# Designing a minibinder for MraZ

The target is the transcriptional regulator MraZ from Thermus thermophilus.

Target sequence: MPFGEYQYSLDDKGRVVIPAPFRDFVEDGLVLTRGMEGCLYVFPLDRWKKIEEQLVNLPLTDAEARAFVRFFYSGAHKTRMDSASRVLIPPPLRLFAGLKEGGEVVIAGAPGRLEIWSQERWWKAIEEVLAKPPAPEALKGLVG

Starting binder: SEAERIEADMKYLNFFVFMDGGGDEEKRAVRDLAENDPDELRRLAESVKANPLVARALVAFLRRRAQ

Folding the sequences together gives this model.
Amino acid sequence: MPFGEYQYSLDDKGRVVIPAPFRDFVEDGLVLTRGMEGCLYVFPLDRWKKIEEQLVNLPLTDAEARAFVRFFYSGAHKTRMDSASRVLIPPPLRLFAGLKEGGEVVIAGAPGRLEIWSQERWWKAIEEVLAKPPAPEALKGLVG
Amino acid sequence: SEAERIEADMKYLNFFVFMDGGGDEEKRAVRDLAENDPDELRRLAESVKANPLVARALVAFLRRRAQ
Repeated sequence: MPFGEYQYSLDDKGRVVIPAPFRDFVEDGLVLTRGMEGCLYVFPLDRWKKIEEQLVNLPLTDAEARAFVRFFYSGAHKTRMDSASRVLIPPPLRLFAGLKEGGEVVIAGAPGRLEIWSQERWWKAIEEVLAKPPAPEALKGLVG
Repeated sequence: SEAERIEADMKYLNFFVFMDGGGDEEKRAVRDLAENDPDELRRLAESVKANPLVARALVAFLRRRAQ
């Protein structure tokens, strides 16, 4: 599983360098899509095929499941690193994630994926975790 | 029906288990929960729908149960 966080800039063409520790993870190509926290998710192609198989298993009679599929699947963009290990982020995904040309970007590892964040959103998300009480009530059933 | 609700709850949990790097062991833990405590299964599924951070803790919790 990929882990770590790395800070880079988005260049004037909307490209970001993939950190060296993550390059093998996506060496055969990747899919960019919208993340639920207002970031971008990055999946290797073989994992994306399995995600597609899992999407049809969601309970699609539930309106929330259909909304999630539209959010997650319709924004997906298949691409690959260029010869300098950069990925072009399409303008609609840049707009969604708040990524600006020349702006600072955080690329973070997560279970089964990479995440691409504007630096501002990354630190806001970290601040929110640090400000919240631990062990929220929603998790109490998990202990029993 | 209750059986349909349990199946829907399992489908939600199985998707987020997969998204966060879980596998067959965590899926088995979800099935075990559906058989033995469907009310807890429902609470987990609702929590995952309400807060994506719960999904990140879910895989770790299920791995502990599988041991």

All structures and outcomes here come from computer predictions of the binding interface, not from measurements.

## Binder helix 1

Problem: What do F18L and M19I do to the starting binder?

Solution: Predicted binding is about the same, so the start remains the baseline, the best design so far. Neither version is placed reliably on the target, leaving no contacts to compare.

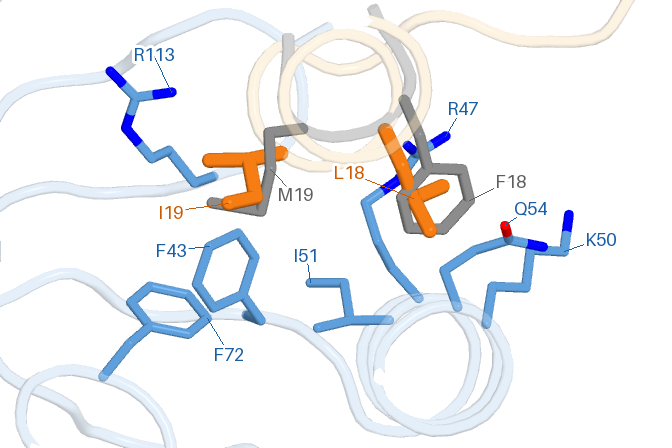
M19I and F18L near target F43, I51 and F72, with old side chains gray, new ones orange and target residues blue. The close-ups each come from a single predicted structure, whose polar contacts are dashed; the description keeps to bonds found in a majority of the models.

Problem: What does F18L do alone?

Solution: Predicted binding is stronger, and F18L joins the baseline. The binder now settles into place, with L18 against target K50, I51 and Q54 and a backbone hydrogen bond to target R47. Leucine may fit here better than an aromatic ring. The previous step suggests that M19I cancels this benefit in the starting sequence.

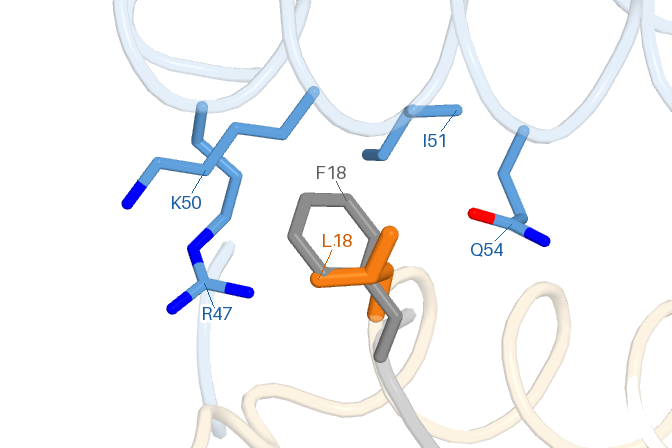
F18L beside target R47, K50, I51 and Q54.

Problem: How do A8S, N14D, L18E and M19F fare together?

Solution: They bring a predicted loss and are dropped. The binder no longer docks reliably. Charge at position 18 may suit target I51 poorly, or F19 may crowd M19's site among target Y41, F43, I51 and F72, but no mutation is isolated.

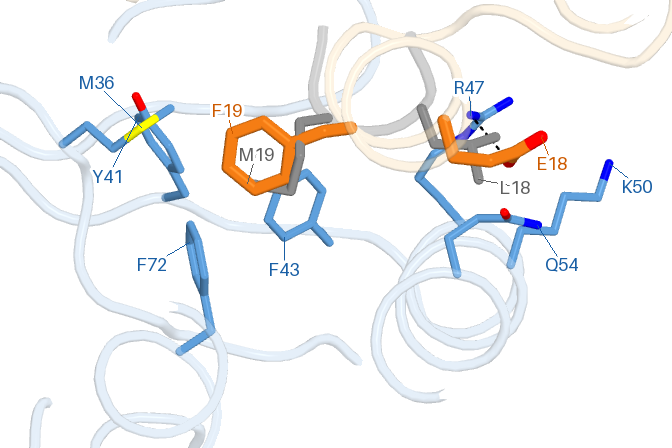
M19F and L18E near target Y41, F43, R47 and F72.

Problem: What follows from K11L, F15W, G21E and R64I?

Solution: Predicted binding is far weaker, and the baseline stands. The binder's placement becomes uncertain. Its F15 had rested on target Q54, L55, L58 and F72, where tryptophan may be too large, though any of the four mutations could be responsible.

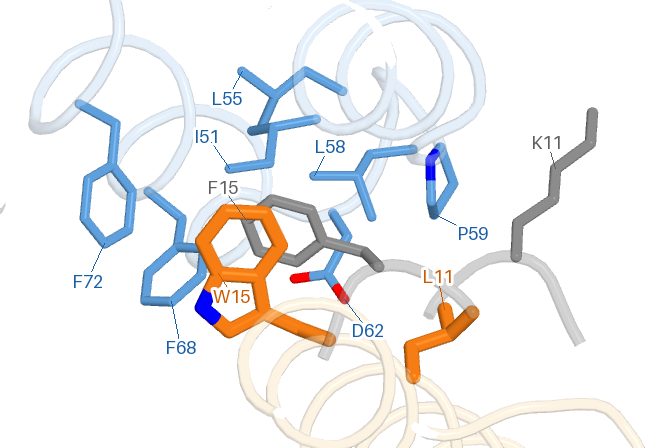
F15W and K11L near target L55, L58 and F72.

## Binder helix 4 and the hydrophobic center

Problem: How does V54L, in helix 4, affect the design?

Solution: This step is a predicted gain and is kept. Binder V54 lay against target P136 and L139, whereas L54 only grazes L139 and L142. Binder R56 gains contact with target P111, while binder L44 leaves target L139. The local contacts do not explain the gain.

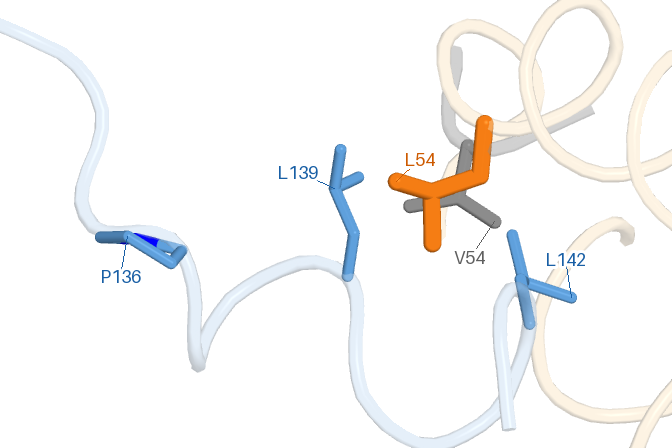
V54L beside target P136, L139 and L142.

Problem: What happens with D9V, M19I, D20M and L53Q?

Solution: Predicted binding is slightly stronger, and all four carry forward. Binder I19 meets target F68 and F72, a narrower patch than M19 covered. M20 replaces aspartate's salt bridge to target R113 with a backbone hydrogen bond. Q53 trades packing against target E37 for a hydrogen bond to the backbone of target M36, which leucine's side chain cannot make. Position 9 has no lasting contact either way. No single mutation can take the credit.

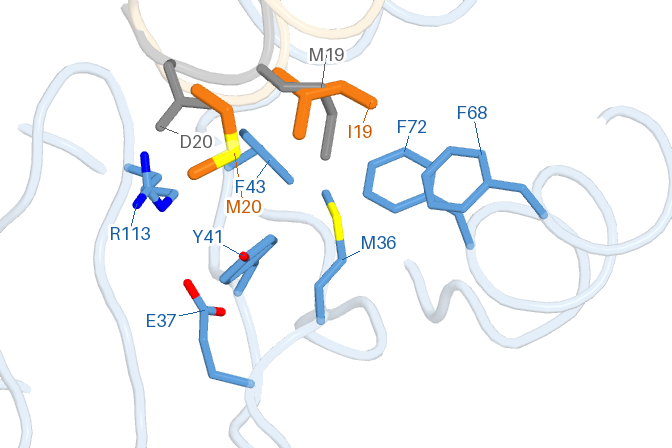
M19I and D20M near target F68, F72 and R113.

Problem: What is the effect of N14L, F16I, I19W and R43Q?

Solution: The predicted loss is large, so none is kept. No dependable docking remains. Binder F16 had touched target M36 and F68, and binder R43 had touched target G144. Tryptophan may overfill I19's site beside target F68 and F72, but the accompanying mutations obscure the cause.

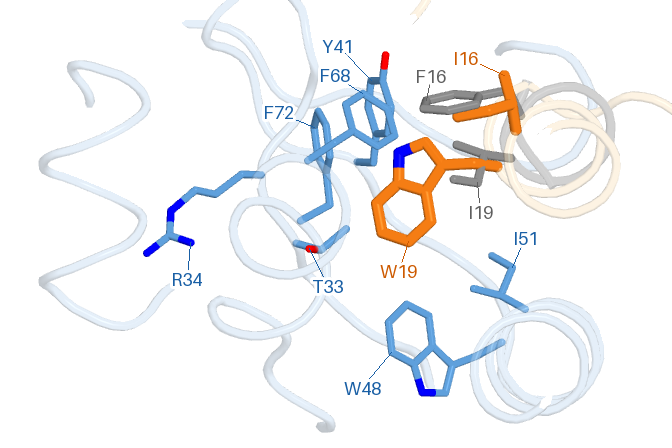
I19W and F16I near target Y41, F68 and F72.

## The target surface around Q54

Problem: How does the baseline respond to N14T and F15V?

Solution: Predicted binding strengthens, and both are adopted. Binder T14 sits against target Q54, which N14 only brushed. The smaller V15 keeps target Q54, L55 and L58 but gives up I51, F68 and F72. Meanwhile, binder Y12 reaches target L58, binder I19 reaches target I51, and binder G22 gains a backbone hydrogen bond to target R47.

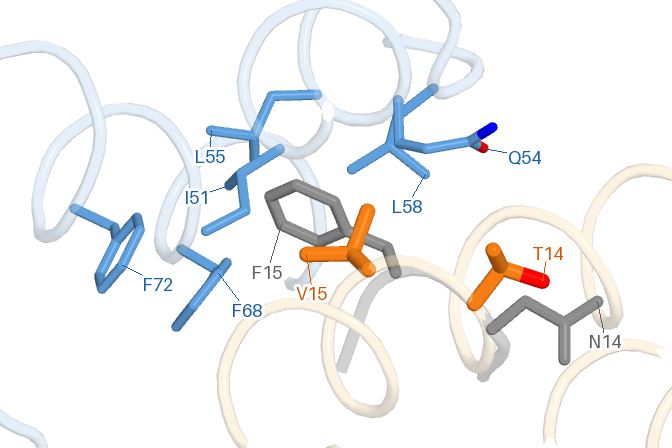
F15V and N14T beside target Q54, L55 and L58.

Problem: What does the reversal V15F do?

Solution: Predicted binding hardly changes, and V15 stays. The ring regains target I51, F68 and F72, while binder Y12 and I19 lose their new contacts, perhaps an even trade. This points to N14T as the likelier source of the previous gain.

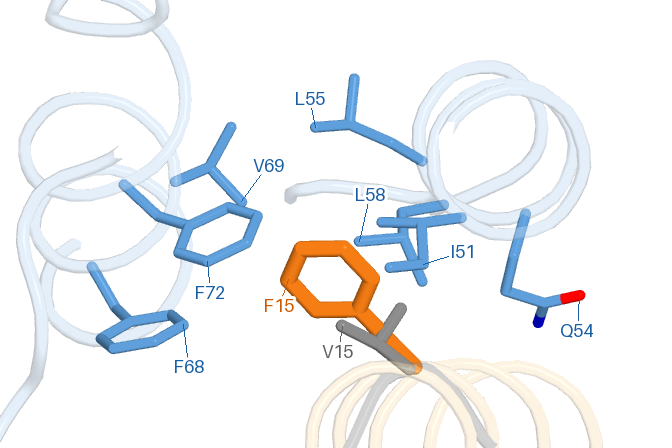
V15F among target I51, L55, F68 and F72.

## The edges of the interface

Problem: What comes of A8E, K49H, A55M and R64Q?

Solution: Predicted binding is much weaker, and the set is discarded. In helix 3, H49 forms a hydrogen bond to target E64 but loses lysine's salt bridge to target D62. Binder Q64 loses arginine's contact with target L142. Binder positions 8 and 55 still touch target P59 and M36, respectively. The lost charge pair may matter, but it is not tested alone.

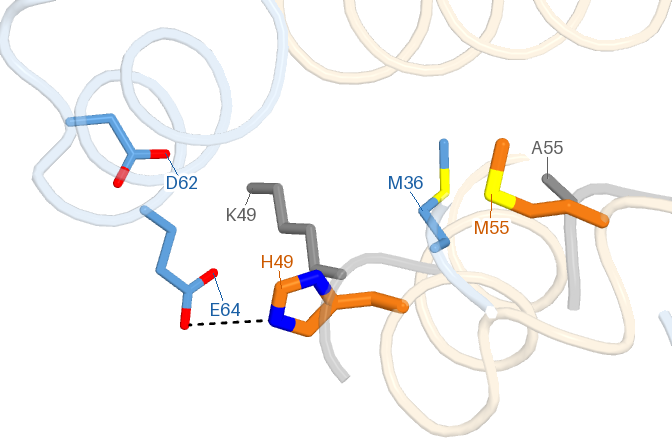
K49H and A55M with target M36, D62 and E64.

Problem: How does A8L, in helix 1, fare by itself?

Solution: It causes a large predicted loss, so A8 remains. Both residues touch target P59, but binder Y12 shifts from target L58 toward D62, E64 and A65, and binder M20 loses target Y41 and R113. The bulkier side chain may push the helix out of position.

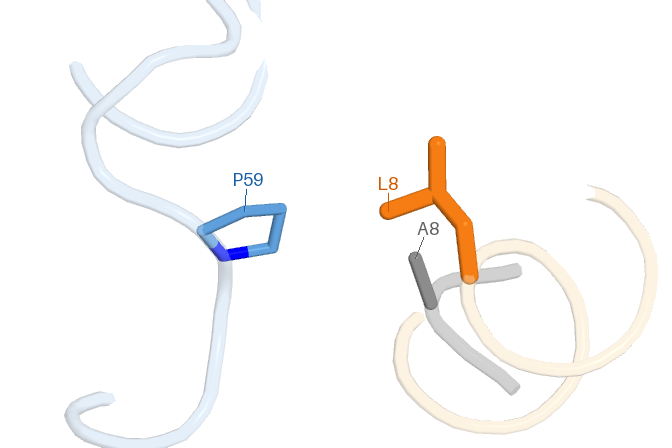
A8L beside target P59.

Problem: What does G21W do in the loop after helix 1?

Solution: Predicted binding weakens sharply, and glycine is retained. Tryptophan presses against target M1, R47, P111 and G112, which glycine only skimmed. However, binder A8 leaves target P59, binder M20 leaves target R113, and binder G22 loses its hydrogen bond to target R47. The loop may need glycine's small size or flexibility.

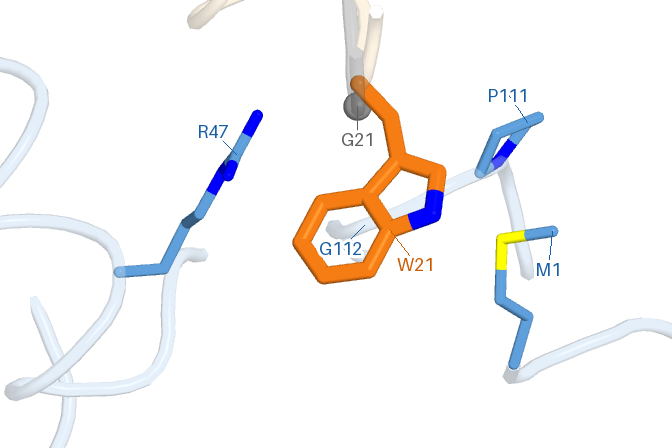
G21W among target M1, R47, P111 and G112.

## The target patches around F68 and L139

Problem: What results from pairing V15F with K27L?

Solution: Predicted binding is essentially level, and the baseline holds. Binder F15 reaches target I51, F68, V69 and F72, but binder Y12, F16 and I19 each lose some packing, again suggesting a trade. Position 27, in helix 2, makes no consistent contact as either residue.

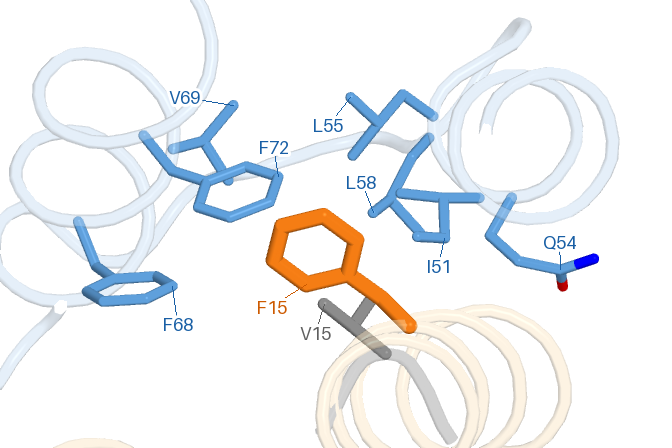
V15F near target I51, F68, V69 and F72.

Problem: What difference does A57W make in helix 4?

Solution: There is no clear predicted gain or loss, so A57 stays. Alanine scarcely reaches target L139, while tryptophan covers P134, A138, L139 and L142. Binder R56 loses its salt bridge to target E115, which may help offset the added packing.

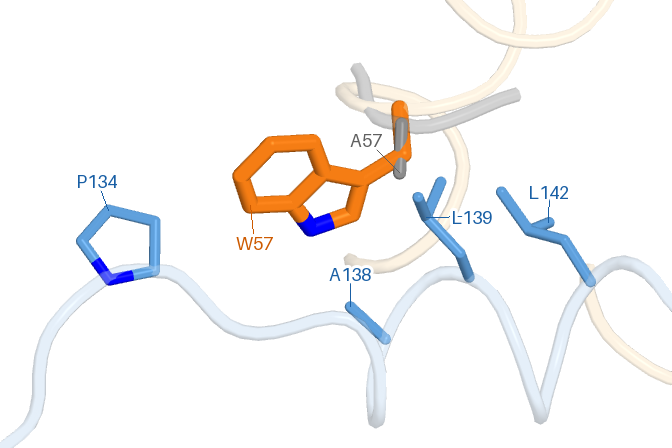
A57W against target P134, A138, L139 and L142.

## The whole interface

The best design carries N14T, F15V, F18L, M19I, D20M, L53Q, V54L and D9V. Its predicted binding is far stronger than that of the start, and its interface is modelled with moderate confidence.

Final binder: SEAERIEAVMKYLTVFVLIMGGGDEEKRAVRDLAENDPDELRRLAESVKANPQLARALVAFLRRRAQ

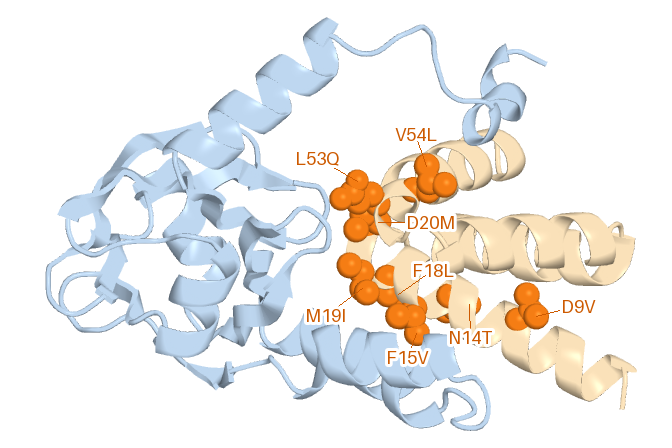
The final complex, with the target pale blue, the binder pale orange and mutated side chains as orange spheres.

The predictions favor a hydrophobic face on binder helix 1. Leucine at 18, against target I51 and Q54, has direct support, and threonine at 14 has indirect support. Position 15 accepts valine or phenylalanine. Binder Y12, F16, I19 and M20 extend the face across target M36, Y41, L58, F68 and F72. At 19, methionine or isoleucine serves depending on context, while aromatic residues appear only in combinations with predicted losses.

In helix 4, leucine is preferred to valine at 54. The model also pairs binder K49 with target D62, binder R56 with target E37 and E115, and binder Q53 with the backbone of target M36, though none is tested alone.

The predictions favor keeping binder A8 and G21 small. Avoid bulk at those positions, where a larger side chain can cost contacts elsewhere along the interface.